Editing a nanobody against a Phytophthora ricin B lectin domain-containing protein

Target sequence: MASKHDIVSIMNRHTGMVLEQNLLNNSIQAFDSDLDESAHQWFRVPIGGGYFVYKNVATGNVLEHWDLKEGSGNTVAMSDDVNGPKRQWFEAKLGDIFIGLRNRASRLYIDHYGSREIRTSGEGCNYVEHRYHEEF

Starting nanobody (both chains numbered sequentially): QVQLQESGGGLVQAGGSLRLSCAASGSTSGIRKMGWYRQAPGKQRELVAAIFKIGLLDYANSVKGRFTISRDNAANTVYLQMNSLKPEDTAVYYCNVFAGVNGEYIGEYWGQGTQVTVSS

Folding the sequences together gives this model.
Amino acid sequence: MASKHDIVSIMNRHTGMVLEQNLLNNSIQAFDSDLDESAHQWFRVPIGGGYFVYKNVATGNVLEHWDLKEGSGNTVAMSDDVNGPKRQWFEAKLGDIFIGLRNRASRLYIDHYGSREIRTSGEGCNYVEHRYHEEF
Amino acid sequence: QVQLQESGGGLVQAGGSLRLSCAASGSTSGIRKMGWYRQAPGKQRELVAAIFKIGLLDYANSVKGRFTISRDNAANTVYLQMNSLKPEDTAVYYCNVFAGVNGEYIGEYWGQGTQVTVSS
């Protein structure tokens, strides 16, 4: 095996803050991009068809839309199972370097704006992925 | 709390240049993104340009190649150099800042706006 998957921070285009798994629970929140800790870092694992799994570097758990409904507090990282469509995400190109992250199961996008709580909605918001150096 | 002071707007002929400034004061250590939006009469407010703390730049397609955003980190001041101005650039330009406030909230701050008018 030659290389690891990309490690990324997932930064909101509007706020400049990154997706983080709260290490005290399974929730995902928006955090300051100044913090260089593994809770803000995700293995970006391609699974074909433009879909990815995002595995948290700190926990090994994968980004998931839990209850498949629009709203706050329903994006989590609580399972390491990569096979469920709740944990698979389409990178929708929205500009030169910006993407929307659309859940395969719910077809809803990750979103946040004025709160640290991550939401899902039909419109979503734009993110940019900051890639770290490959580590071997 | 973050306070924003904008300056540099005015009247200019098409093809001309203006430089906008936005100085942030108060609780500035948490600032993650600074930039400008604009709003013309009867239109929605739109992004013009932004600079992230990590140095990433975001420009509206309509201004790429003509406008340049830059930041003086020591002064918490962002600048928008606007060259080759067109009448369609006429709008009120608003400084916009996002900053972490505490562990629960994200602060969004807006300036009062500065008028830019480009005559043909």
């Amino acid at each position: 095996m030659a290389s690891k998957h990309d490690i990324v921070s997932i930064m909101n285009r509007h706020t400049g803050m990154v997706l983080e798994q709260n290490l005290l629970n399974n929730s995902i929140q928006a955090f300051d991009s100044d913090l260089d800790e593994s809770a803000h870092q995700w293995f970006r694992v391609p699974i074909g068809g433009g879909y990815f799994v995002y595995k948290n570097v700190a926990t090994g758990n994968v980004l998931e839309h839990w209850d498949l409904k629009e709203g706050s507090g329903n994006t989590v990282a609580m399972s390491d199972d990569v096979n469920g469509p709740k944990r698979q995400w389409f990178e929708a190109k929205l500009g030169d370097i910006f993407i929307g992250l659309r859940n395969r199961a719910s077809r809803l996008y990750i979103d946040h704006y004025g709160s640290r709580e991550i939401r899902t909605s039909g419109e979503g918001c734009n993110y940019v992925e900051h890639r770290y150096h490959e580590e071997f | 709390q973050v306070q924003l002071q904008e300056s540099g707007g005015g009247l200019v002929q098409a093809g001309g240049s203006l430089r906008l400034s936005c100085a942030a004061s108060g609780s500035t250590s948490g600032i993650r993104k600074m930039g400008w939006y604009r709003q013309a009469p009867g239109k929605q407010r739109e992004l013009v340009a932004a600079i992230f703390k990590i140095g990433l730049l975001d420009y509206a397609n309509s201004v790429k190649g003509r406008f340049t955003i830059s930041r003086d980190n020591a002064a918490n001041t962002v600048y928008l150099q606007m060259n080759s101005l067109k009448p369609e650039d006429t709008a009120v330009y608003y400084c916009n800042v996002f900053a972490g406030v505490n562990g629960e909230y994200i602060g969004e701050y807006w300036g009062q706006g500065t008028q830019v008018t480009v005559s043909s």

Every structure and outcome here reflects a prediction of the interface, not a laboratory measurement.

1. Problem: What does p.Leu56Glu do in the binder's CDR2? Solution: Predicted affinity falls. Leu56 rests against target Ile97 and Val128, a hydrophobic patch that probably suits a charged side chain poorly. The mutant cannot be placed reliably, and the starting design remains the reference, the best design so far.

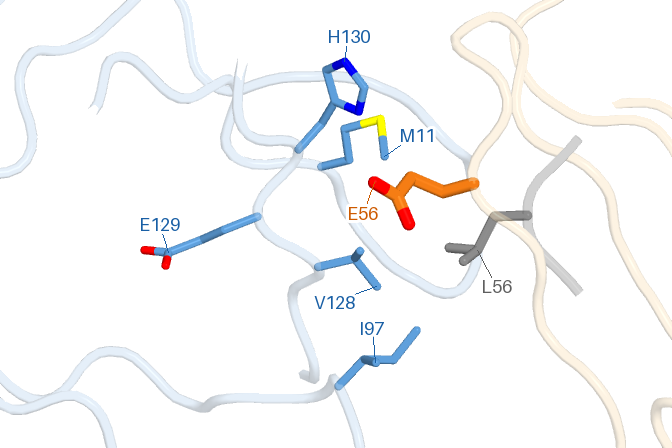
The p.Leu56Glu site, with the old side chain gray, the new one orange, and target residues including Ile97 and Val128 blue. Each close-up shows one of several predicted models, with close polar atoms joined by dashes; the text counts only contacts that most of the models share.

2. Problem: How does p.Asp58His fare in CDR2? Solution: It is predicted to be harmful. Asp58 forms a salt bridge with target Arg13 and touches target Phe98. The mutant's pose is uncertain, but histidine lacks the negative charge for that bridge, a plausible cause. Asp58 stays.

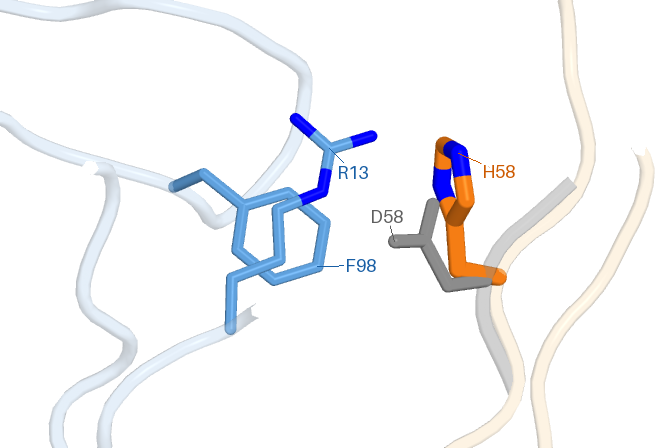
The p.Asp58His mutant laid onto the reference pose, with target Arg13 and Phe98.

3. Problem: What follows from p.Phe52Tyr + p.Gly103Glu, in CDR2 and CDR3? Solution: Predicted affinity rises, and this becomes the reference. Tyr52 keeps the ring's contacts with target Met11, Arg13 and Gly16 and adds a hydrogen bond to the Arg13 backbone. Glu103 only grazes target Arg116, and binder Asn102 takes over glycine's backbone hydrogen bond to it. Binder Gly100 gains a backbone hydrogen bond to target Asp32, while binder Ile106 leaves target Thr15. Neither edit can be credited alone.

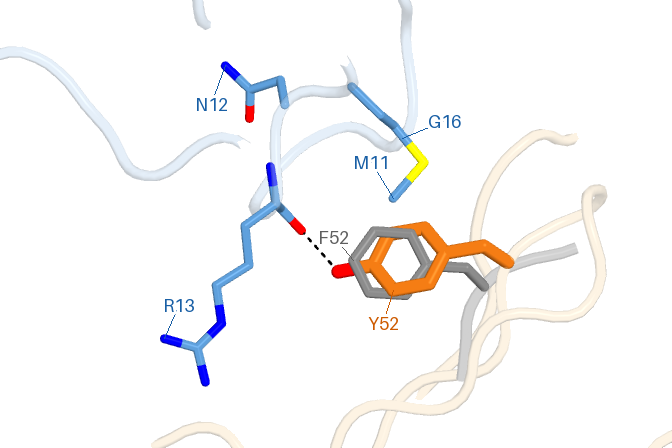
The p.Phe52Tyr edit with target Met11, Asn12, Arg13 and Gly16.

4. Problem: What is the effect of p.Phe98Leu + p.Glu108Asn in CDR3? Solution: The calculation strongly disfavors the pair, which is dropped. Binder Phe98 lies against target His14 and Thr15, and Glu108 touches and hydrogen-bonds to target Tyr113. Losing the ring, the carboxylate or both could matter, but no dependable pose emerges.

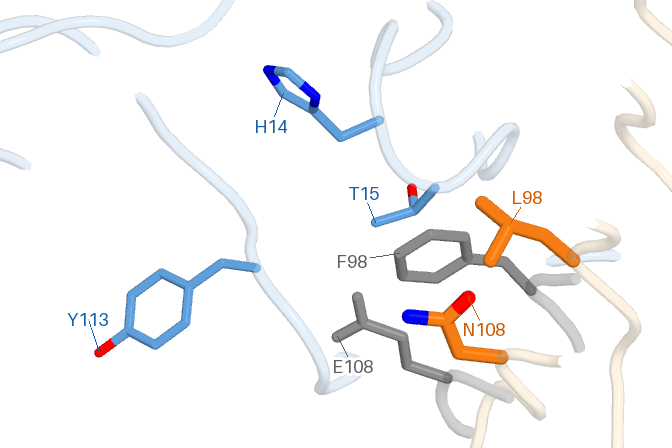
The p.Phe98Leu + p.Glu108Asn edits with target His14, Thr15 and Tyr113.

5. Problem: What about p.Arg32Tyr + p.Tyr52Thr, in CDR1 and CDR2? Solution: Predicted affinity falls sharply, so the reference stands. Binder Arg32 hydrogen-bonds to the target's Gly16 backbone and contacts its Met17 and Asp32. Threonine is probably too short to replace Tyr52 against target Met11, Arg13 and Gly16, though the mutant's placement is unclear and either edit may be responsible.

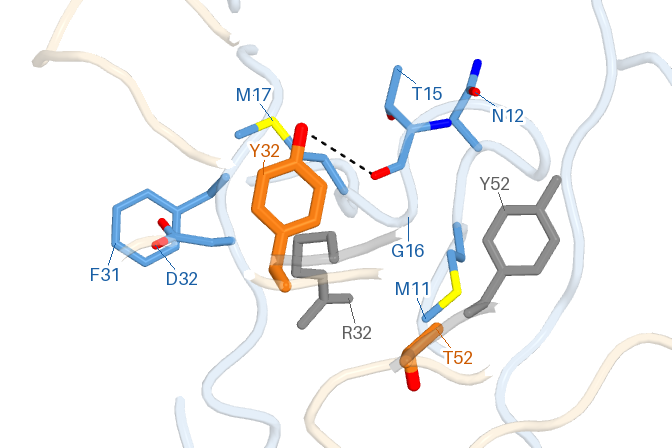
The p.Arg32Tyr + p.Tyr52Thr edits near target Met11, Gly16, Met17 and Asp32.

6. Problem: How does p.Lys33Arg fare in CDR1? Solution: It is predicted to be helpful and joins the reference. Both side chains lie against target His14 and Thr15 and hydrogen-bond to the target's Arg13 backbone. Arginine actually loses lysine's bond to the His14 backbone, so the contacts do not explain the gain.

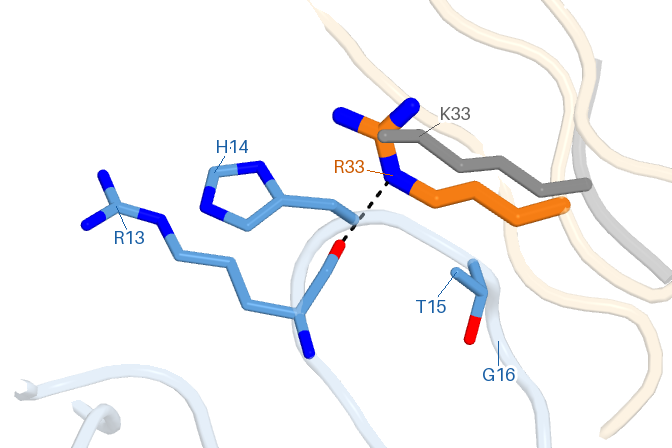
The p.Lys33Arg edit with target Arg13, His14, Thr15 and Gly16.

7. Problem: What does p.Lys53Asp + p.Asn102Leu do in CDR2 and CDR3? Solution: This mutant is less likely to bind, by the model, and is set aside. Lys53 forms a salt bridge with target Asp34, whereas Asp53 finds no lasting partner, perhaps because like charges repel. Leu102 merely brushes target Arg116, without Asn102's backbone hydrogen bond. Either loss could contribute.

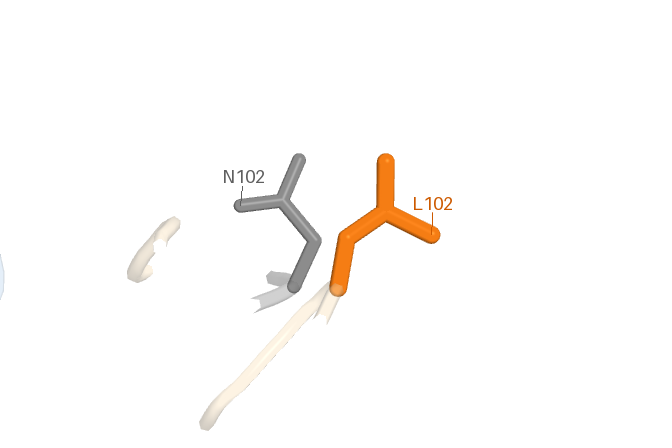
The p.Asn102Leu edit, with no target residue near enough to draw.

8. Problem: What comes of p.Arg33Lys + p.Gly100Leu, in CDR1 and CDR3? Solution: Predicted affinity decreases greatly, and neither edit is kept. The first undoes mutant 6 beside target His14 and Thr15. The second adds bulk where the binder's backbone hydrogen-bonds to target Asp32. Crowding is possible, but there is no trustworthy pose to show it.

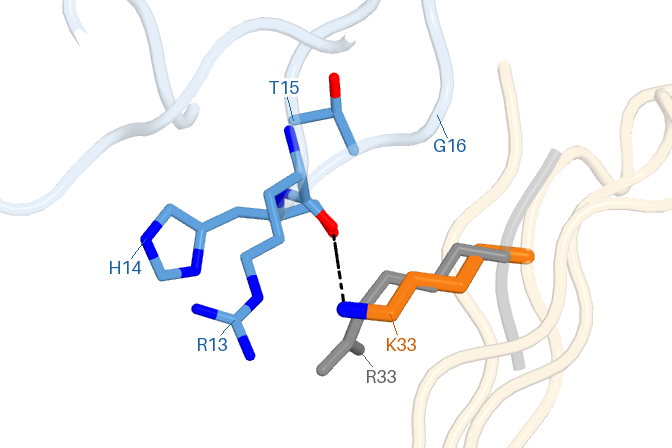
The p.Arg33Lys edit with target Arg13, His14, Thr15 and Gly16.

9. Problem: How does p.Asp58Phe + p.Asn102Asp fare in CDR2 and CDR3? Solution: It is predicted to be very harmful and is discarded. In the reference, Asp58 touches target Phe98, and Asn102's backbone hydrogen-bonds to target Arg116. An added ring and a new negative charge might seem to suit those partners, yet the model settles on no convincing arrangement, leaving the cause unresolved.

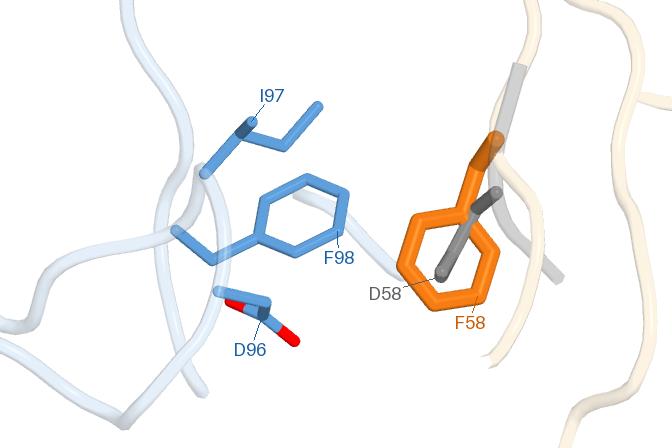
The p.Asp58Phe edit with target Asp96, Ile97 and Phe98.

10. Problem: What does p.Gly100Met do in CDR3? Solution: Predicted affinity falls steeply, so Gly100 stays. Methionine touches target Met17 and Asp32, but glycine's backbone hydrogen bond to Asp32 disappears. A backbone bond to target Arg116 also shifts from binder Asn102 to Glu103, suggesting that a side chain here distorts the loop.

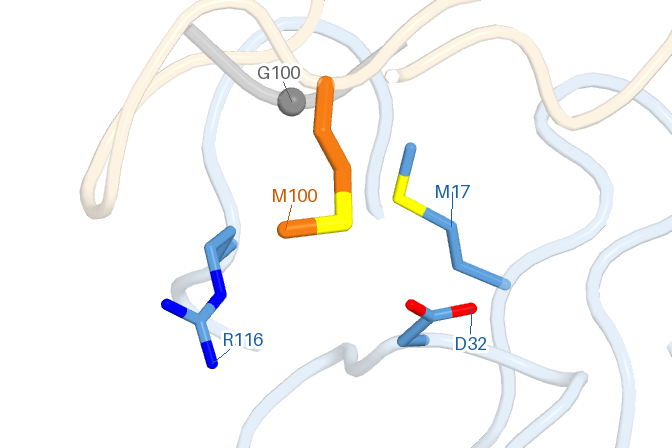
The p.Gly100Met edit with target Met17, Asp32 and Arg116.

11. Problem: What is the effect of p.Arg32Ile in CDR1? Solution: It is disfavored by the calculation and not retained. Isoleucine sits against target Gly16, Met17 and Asp32, but lacks arginine's hydrogen bond to the Gly16 backbone and its salt bridge with target Asp34. Binder Gly100 also loses its bond to target Asp32. These polar losses seem to outweigh a new contact between binder Ile54 and target Leu35.

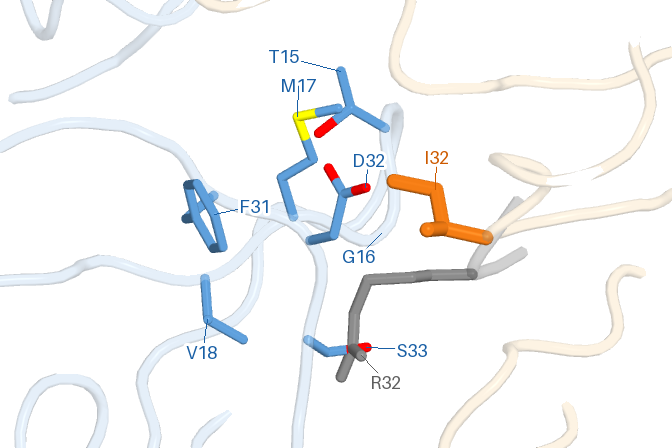
The p.Arg32Ile edit near target Gly16, Met17 and Asp32.

12. Problem: What about p.Ile54Thr + p.Gly100Glu, in CDR2 and CDR3? Solution: By the model, this mutant is far less likely to bind, and the reference holds. Ile54 contacts target Met11 and His130, and threonine offers less hydrophobic surface. Glu100 would bring bulk and negative charge toward glycine's partner, target Asp32. Without a reliable pose, both explanations are tentative.

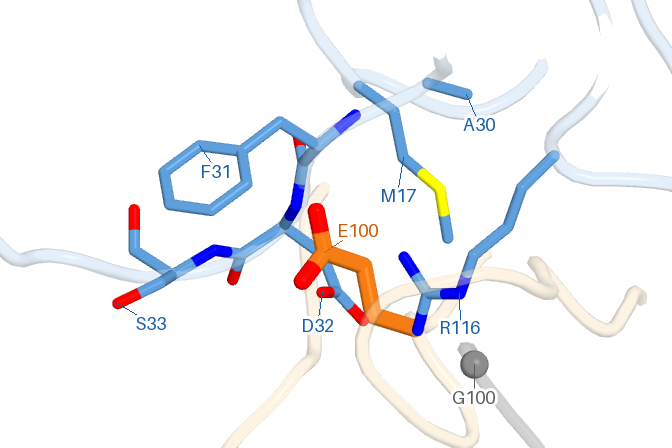
The p.Gly100Glu edit, with the mutant laid onto the reference pose, near target Met17, Asp32 and Arg116.

13. Problem: What follows from p.Arg32Lys + p.Ile106Pro, in CDR1 and CDR3? Solution: Predicted affinity decreases sharply, and both edits are dropped. Lys32 forms a salt bridge with target Asp32 instead of Asp34 and loses the bond to target Gly16. Ile106 lies along target Met17, Gly114, Ser115 and Arg116, bonding backbone to backbone with Gly114; proline, which has no backbone NH, holds none of these contacts. Binder Asn102 and Glu104 also release target Arg116. New contacts from binder Val101 to target Ser115 and binder Glu108 to target His14 apparently cannot compensate.

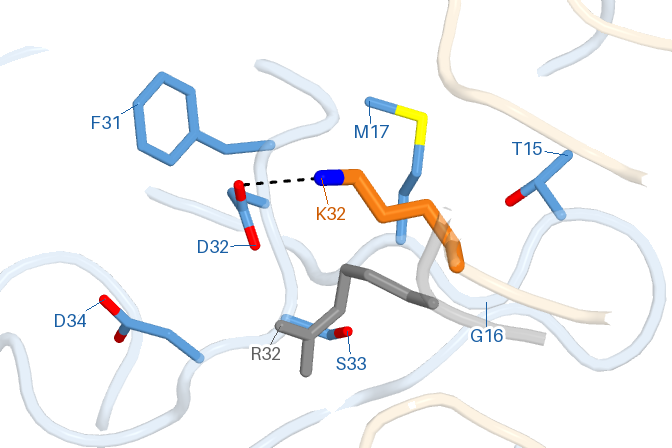
The p.Arg32Lys edit near target Gly16, Asp32 and Asp34.

14. Problem: How does p.Arg32Gln + p.Arg33Lys fare in CDR1? Solution: It is favored by the calculation and becomes the reference. Gln32 trades arginine's salt bridge and bond to target Gly16 for hydrogen bonds to target Ser33 and Asp34, while touching target Met17 and Asp32. Lys33 regains its bond to the target's His14 backbone, although binder Gly100 loses its bond to target Asp32. Only Gln32 separates this design from mutant 3, an earlier reference, so glutamine appears helpful alongside Lys33.

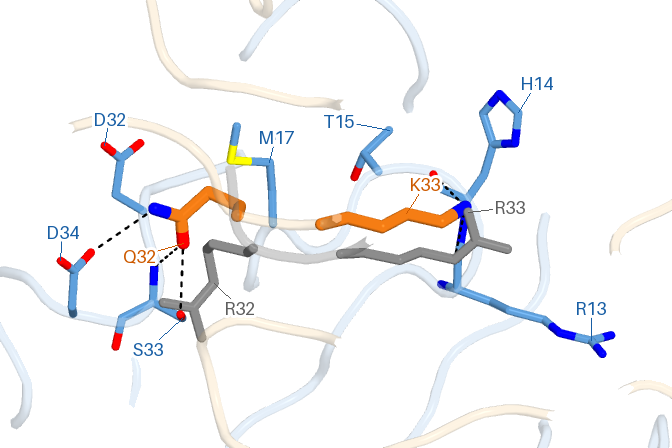
The p.Arg32Gln + p.Arg33Lys edits near target Arg13, His14, Ser33 and Asp34.

15. Problem: What does p.Tyr52Asp + p.Leu56Ile do in CDR2? Solution: Predicted affinity falls greatly, leaving the reference unchanged. Asp52 scarcely reaches target Met11 and gives up tyrosine's contacts with target Arg13 and Gly16. Ile56 still touches target Met11 but exchanges target Val128 for His133, and binder Lys33 loses its bond to target His14. The missing ring is a plausible cause, though it is not tested alone.

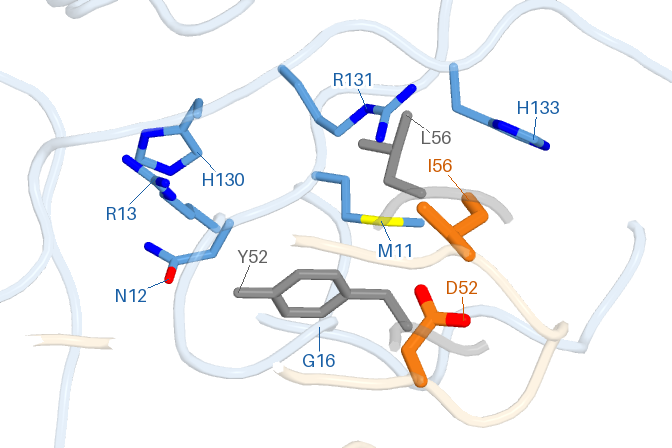
The p.Tyr52Asp + p.Leu56Ile edits near target Met11, Arg13, Gly16 and His133.

The best design overall is mutant 14, carrying p.Arg32Gln + p.Phe52Tyr + p.Gly103Glu relative to the start. The calculation favors it far above the starting nanobody, with moderate confidence in its interface.

Final sequence: QVQLQESGGGLVQAGGSLRLSCAASGSTSGIQKMGWYRQAPGKQRELVAAIYKIGLLDYANSVKGRFTISRDNAANTVYLQMNSLKPEDTAVYYCNVFAGVNEEYIGEYWGQGTQVTVSS

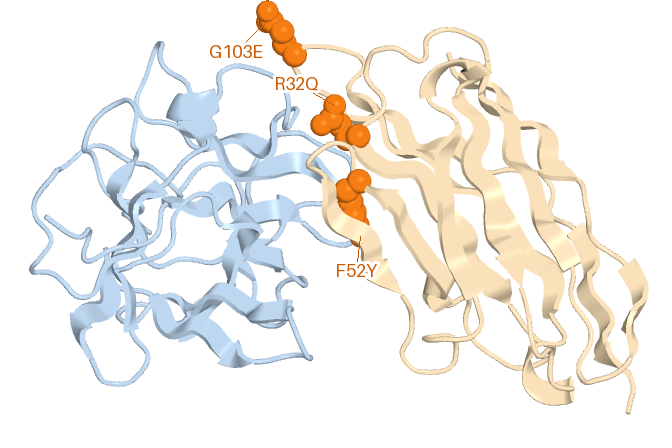
The final complex, with the target pale blue, the binder pale orange, and side chains that differ from the start as orange spheres.

The predictions favor a binder that engages the target from Met11 to Met17 with both packing and hydrogen bonds: tyrosine at binder position 52, lysine or arginine at 33, and probably phenylalanine at 98. Near the target's acidic Asp32–Asp34 loop, they favor a long hydrogen-bonding side chain at binder position 32, glutamine in the best design, along with Lys53 and a glycine at 100. The best design also keeps hydrophobic Ile54 and Leu56, salt bridges from Asp58 to target Arg13 and from framework Lys64 to target Asp96, and backbone bonds from Asn102, Glu104 and Ile106 to the target's Gly114–Arg116 loop.

Single edits argue against glutamate at binder position 56, histidine at 58, isoleucine at 32 and especially methionine at 100. Paired edits suggest, less directly, avoiding other bulky residues at 100, loss of the rings at 52 and 98, charge reversal at 53 and proline at 106.